Changing a minibinder against a bacterial HicB-like antitoxin

The target was a bacterial protein, the HicB-like antitoxin of toxin-antitoxin system domain-containing protein.

Target sequence: MKTNELPYPVVVFYSDEDEGYIATVPDLKGCSAFGNTPDEALKEIKIAMELWIQTCKESGEPLPVPSKMAA

Starting binder sequence: SKEEVRKILKRFGFRDIINFAREKLPNYMSYEEIKELLSKMSPEEIIEFFRELQEKLKEAAEKEKDSSEKLNILYVIKALKVMSEELIELINQ

Predicted starting complex, target first:
Amino acid sequence: MKTNELPYPVVVFYSDEDEGYIATVPDLKGCSAFGNTPDEALKEIKIAMELWIQTCKESGEPLPVPSKMAA
Amino acid sequence: SKEEVRKILKRFGFRDIINFAREKLPNYMSYEEIKELLSKMSPEEIIEFFRELQEKLKEAAEKEKDSSEKLNILYVIKALKVMSEELIELINQ
């Protein structure tokens, strides 16, 4: 029934403009989060992913297929 | 208190949320203009600003034909709602 964490790749990078770390999930367009450290950004992106997935389920849309890492 | 508001606004990549809203809403303010505007607002005024933005985005979602783009709009609406709820909680403490 419940698989809360599909294997979506997460990208974390430092943003000079935001003076901190941005985490994004490319397969979930618009899903991003901020943290003062990479660990904080990863913690926050998990929350954003849950919200994105919940929005998808409420809309009746199928979840995106997780991307495979490019060689 | 001002520090707490800034933390809430940064949580969901607020810059990215606003830049996305600009793609969907013609003639919407830039991130820098919104940042300056919000810096002068009370938490209550920020909540109302987010409510208005949510309504504009709901209209955009209804017109959007691409299911992927529509889903992105709906997510942004929900993120704005979560930030508003956190601001409400801050006001009530």

Every structure and binding effect described here was predicted by computation, not measured.

The first mutant changed the binder's F to Y at position 12, R to L at 15 and L to I at 71. F12 had rested on target A48 and L51, R15 had formed salt bridges with target E17 and D18, and L71 had lain against target W52, T55 and C56. These changes were predicted to weaken binding. No reliable pose emerged, though losing R15's charge may have contributed. The start remained the running best.

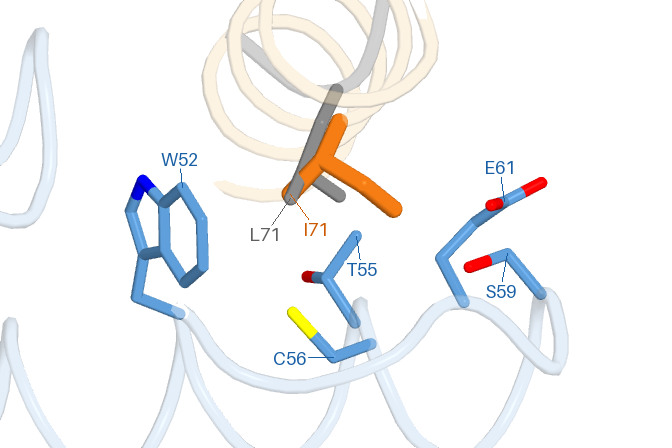
L to I at position 71 near target W52, T55 and C56, with the old side chain gray, the new one orange and target residues blue. Here and below, any dashes link polar atoms that lie close in one sampled model; the discussion ignores those that don't recur across predictions.

Next came F to S at position 12, K to W at 78 and A to L at 79. Binder F12, K78 and, faintly, A79 all met target L51, while K78 also touched T55 and paired with E58. With these in place, the binder was predicted to fall far below the running best. Its placement was uncertain, but sacrificing both an aromatic ring and a salt bridge probably hurt.

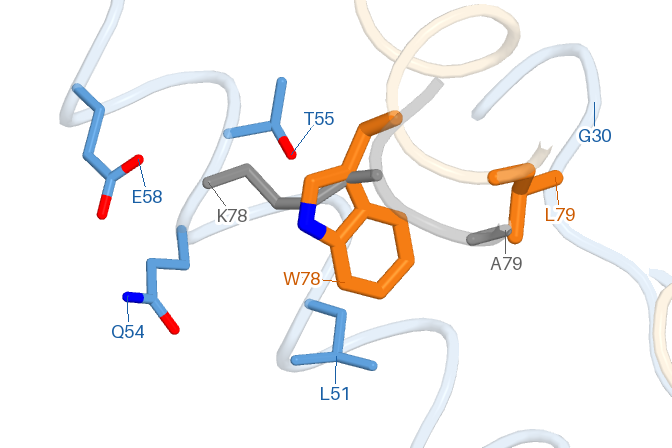
K to W at position 78 and A to L at 79, near target L51, T55 and E58.

The third mutant combined R to H at position 15, opposite target E17 and D18, with V to M at 82, where valine touched target L51. Its predicted engagement faded, and no dependable pose was found. Histidine, shorter and mostly neutral, may be a poor partner for two acidic side chains.

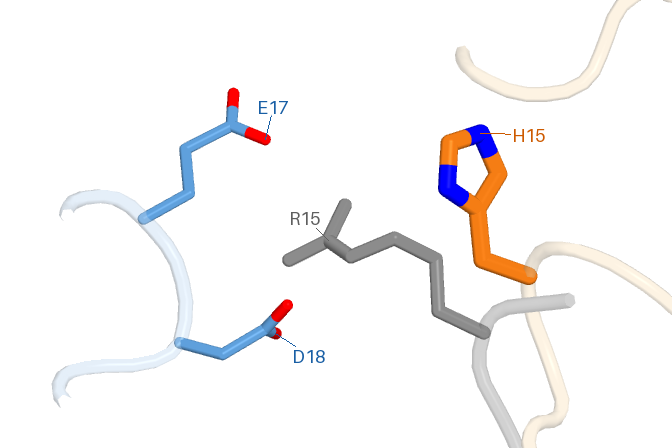
R to H at position 15, near target E17 and D18.

The fourth changed L to F at position 71 and Y to F at 75. Both old residues touched target W52, and the tyrosine also covered G30, C31 and L51. Introducing the pair lowered predicted binding. Without a trustworthy pose, crowding at 71 could not be distinguished from loss of the hydroxyl at 75.

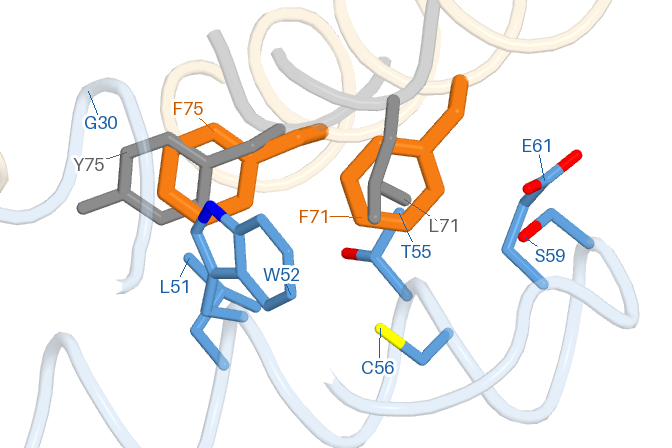
L to F at position 71 and Y to F at 75, near target L51, W52 and T55.

The fifth changed R to Q at position 11, E to D at 69 and Y to P at 75. Binder R11 and E69 had formed salt bridges with target E44 and K29 respectively, while Y75 lay on target L51 and W52. The changes were predicted to weaken binding greatly, leaving the pose unresolved. Proline removes the ring and tends to break helices, making it a plausible but unproven cause.

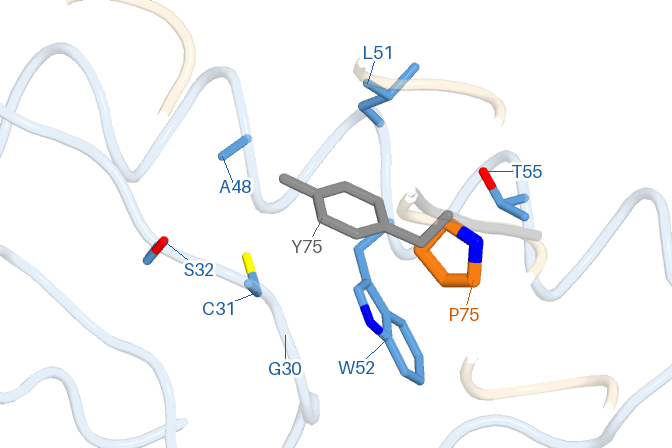
Y to P at position 75, overlaid on the earlier pose, near target G30, C31, L51 and W52.

The sixth changed only L to K at position 74, a helical site that grazed target T55 and S59. With lysine in place, the binder was predicted to outperform the running best. K74 grazed the same residues, so contacts did not explain the gain. This mutant became the running best.

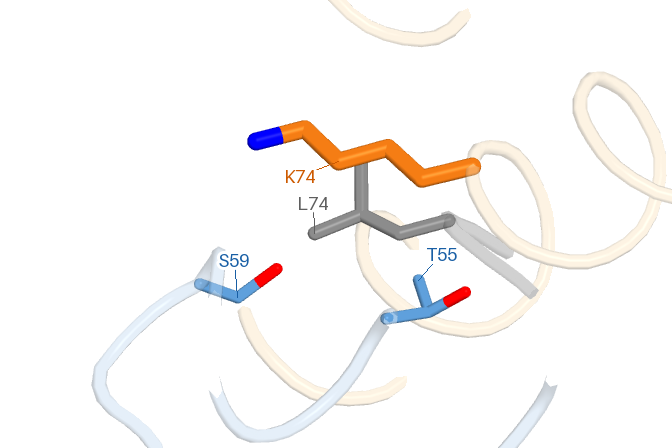
L to K at position 74, near target T55 and S59.

The seventh changed R to E at position 11 and F to L at 12. In this binder loop, R11 paired with target E44 and F12 sat on target I47, A48 and L51. Predicted engagement fell sharply, with no reliable pose. Glutamate could repel E44, and leucine might fill the hydrophobic patch less well.

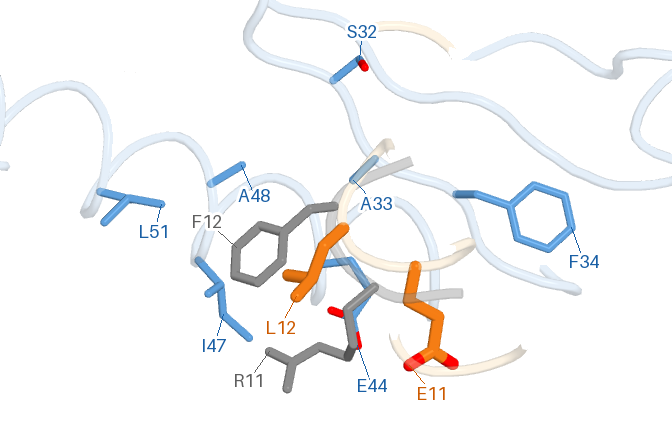
R to E at position 11 and F to L at 12, near target E44, I47, A48 and L51.

The eighth changed K to V at position 78, where lysine lay along target L51 and T55 and paired with E58. Introducing valine lowered predicted binding. V78 kept only the L51 contact, suggesting that this site benefited from a long side chain with a positive tip.

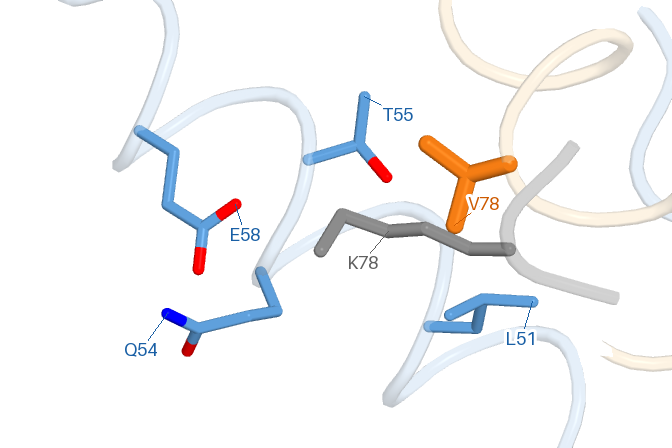
K to V at position 78, near target L51, T55 and E58.

The ninth made F to Y at position 12 alone, altering the ring that rested on target I47, A48 and L51. This change was predicted to weaken binding greatly, and the binder could not be placed with confidence. Tyrosine adds only a hydroxyl, so the patch probably lacked room or a hydrogen-bond partner for it.

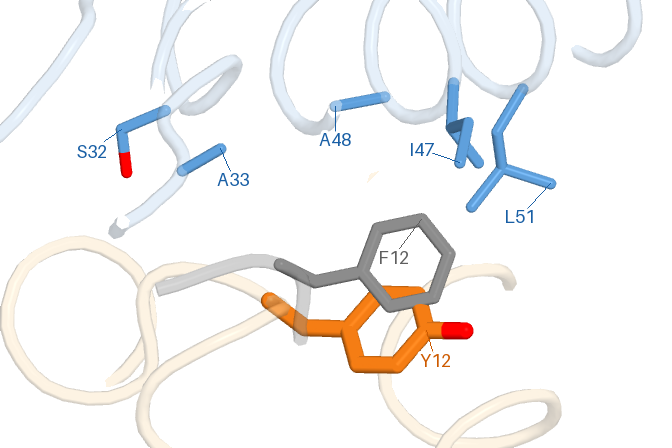
F to Y at position 12, near target I47, A48 and L51.

The tenth changed G to A at position 13 and A to G at 79. Binder G13 had skimmed target S32, A33 and F34, and A79 had skimmed target L51. With both in place, the binder was predicted to underperform the running best. A13 brushed target I22 and F34, while G79 stayed near L51. These faint contacts explained little, though glycine may have destabilized its helix.

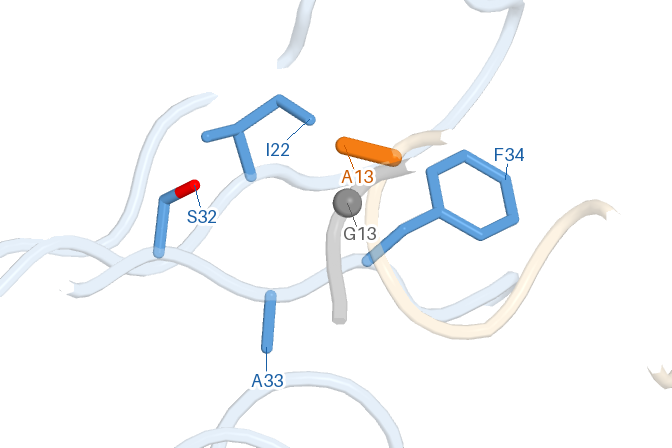
G to A at position 13, near target I22, S32, A33 and F34.

The eleventh changed D to R at position 16 and N to E at 19. Binder D16 had hydrogen-bonded to target S32, while N19 had no lasting contact. Predicted engagement intensified greatly. R16 now lay against target I22, binder Y75 gained contact with target T55, and E19 stayed clear. Arginine's long chain may have suited the nonpolar I22, although neither change was tried alone. Both joined K74 in the running best.

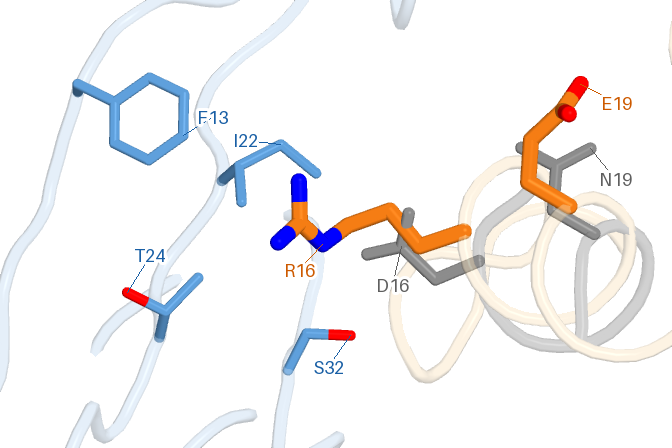
D to R at position 16 and N to E at 19, near target F13, I22, T24 and S32.

The twelfth changed G to A at position 13, I to Q at 17 and E to K at 85. Only the glycine had steady contact, lightly touching target I22, S32, A33 and F34. Introducing the three raised predicted binding, and all entered the running best. A13 settled on target S32 and A33, Q17 hydrogen-bonded to target S32 and the G30 backbone, and K85 found no stable partner. Binder V82 gained contact with target L51, while binder F12 lost a backbone hydrogen bond to S32, and binder N72 and Y75 eased off target K29 and T55 respectively. Glutamine's bonds plausibly helped, but the credit could not be divided.

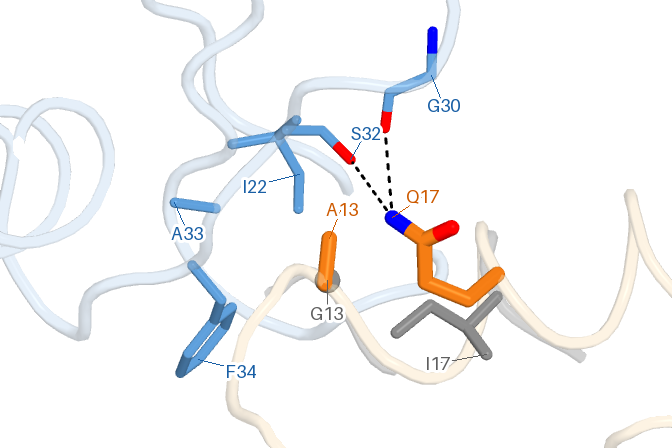
G to A at position 13 and I to Q at 17, near target G30, S32 and A33.

The thirteenth changed L to I at position 25, L to Q at 71 and N to D at 72. Binder L25 had no regular partner, L71 lay on target W52, T55 and C56, and N72 grazed target K29 and G30. The changes were predicted to weaken binding greatly. The pose shifted: D72 paired with target K29, but Q71 disengaged and binder Y75 left target G30 and C31. The new salt bridge apparently could not offset the disrupted packing.

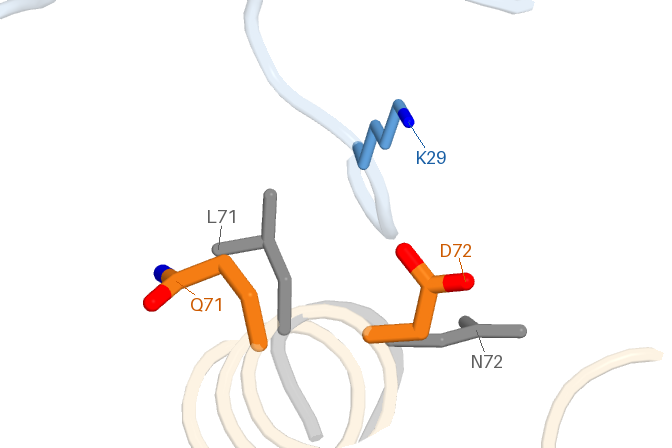
L to Q at position 71 and N to D at 72 with target K29, the old binder overlaid on the new pose.

The fourteenth paired K to E at position 7, which lacked steady contact, with L to Q at 71, on target W52, T55 and C56. With these in place, the binder was predicted to trail the running best by far. Q71 still touched W52 and C56 and hydrogen-bonded to target S59, but binder R11 lost its salt bridge and F12 left target A48 and L51. A polar side chain may have fitted poorly at 71, though the charge reversal at 7 could also have mattered.

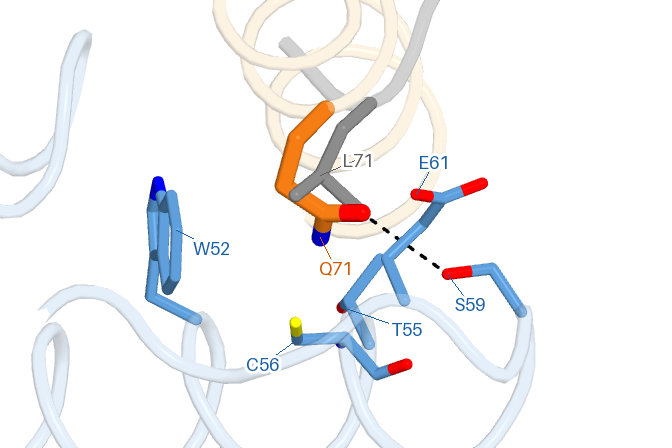
L to Q at position 71, near target W52, T55, C56 and S59.

The fifteenth made A to G at position 79 alone, where alanine just reached target L51. Predicted engagement faded sharply. G79 remained near L51, but binder F12 lost its hold on target A48 and L51. Alanine probably supported the binder's helix, which may also explain the tenth mutant's result.

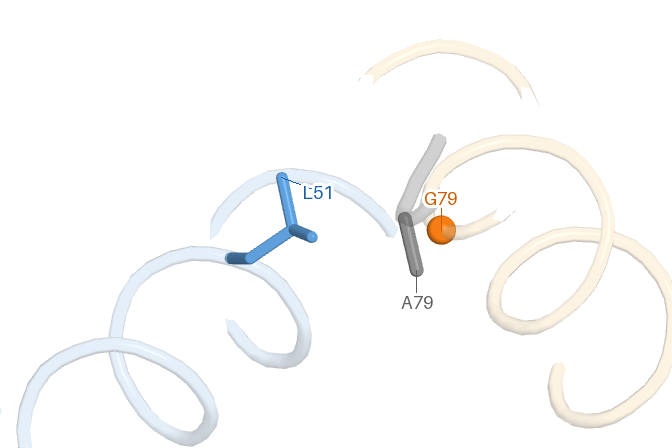
A to G at position 79, near target L51.

The sixteenth isolated N to D at position 72, where asparagine brushed target K29 and G30. Introducing aspartate lowered predicted binding greatly, even though D72 pressed against target K29 and W52. The contacts did not explain this, but partly burying a charge beside tryptophan may have been costly.

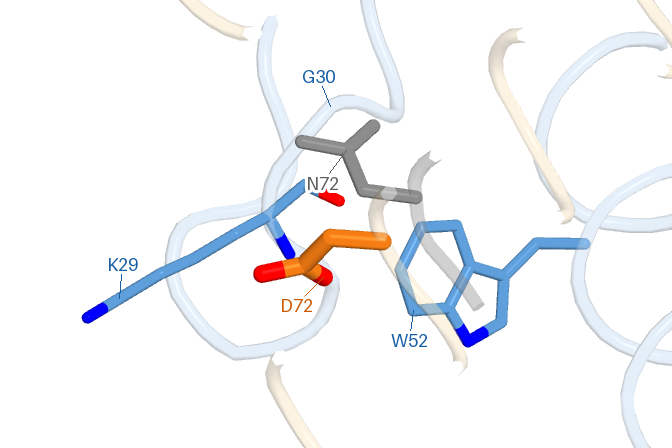
N to D at position 72, near target K29, G30 and W52.

The best design overall was the twelfth mutant, carrying A13, R16, Q17, E19, K74 and K85. It had a confidently modelled interface and was predicted to bind far better than the start.

Final binder sequence: SKEEVRKILKRFAFRRQIEFAREKLPNYMSYEEIKELLSKMSPEEIIEFFRELQEKLKEAAEKEKDSSEKLNIKYVIKALKVMSKELIELINQ

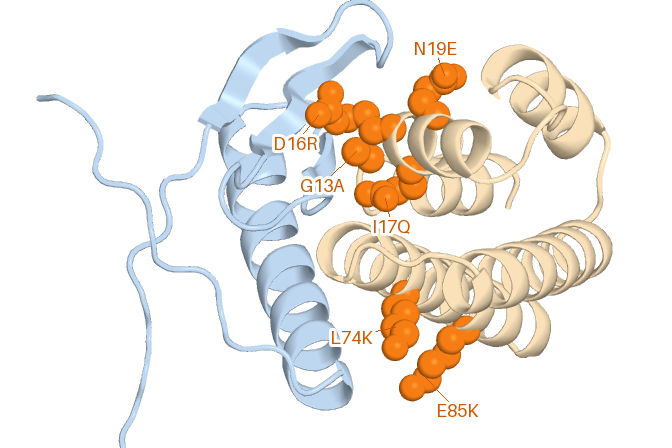
The final complex, with the target pale blue, the binder pale orange and side chains that differ from the start as orange spheres.

The predictions favored a hydrophobic center, with binder F12 on target A48 and L51, binder L71 and Y75 around target W52, and binder V82 on L51. Around it, the best design kept complementary charges: binder R11, R15 and K78 faced target E44, the E17 and D18 pair, and E58 respectively, while binder E69 faced target K29. Of these binder residues, only F12 and K78 were changed in isolation. Gains came with lysine at 74 and, in combined changes, a long arginine at 16, a small alanine at 13 and a hydrogen-bonding glutamine at 17. The predictions argued against replacing F12, shortening K78 to valine, or placing aspartate at 72 or glycine at 79, and, less directly, against altering R11, R15, L71 or Y75.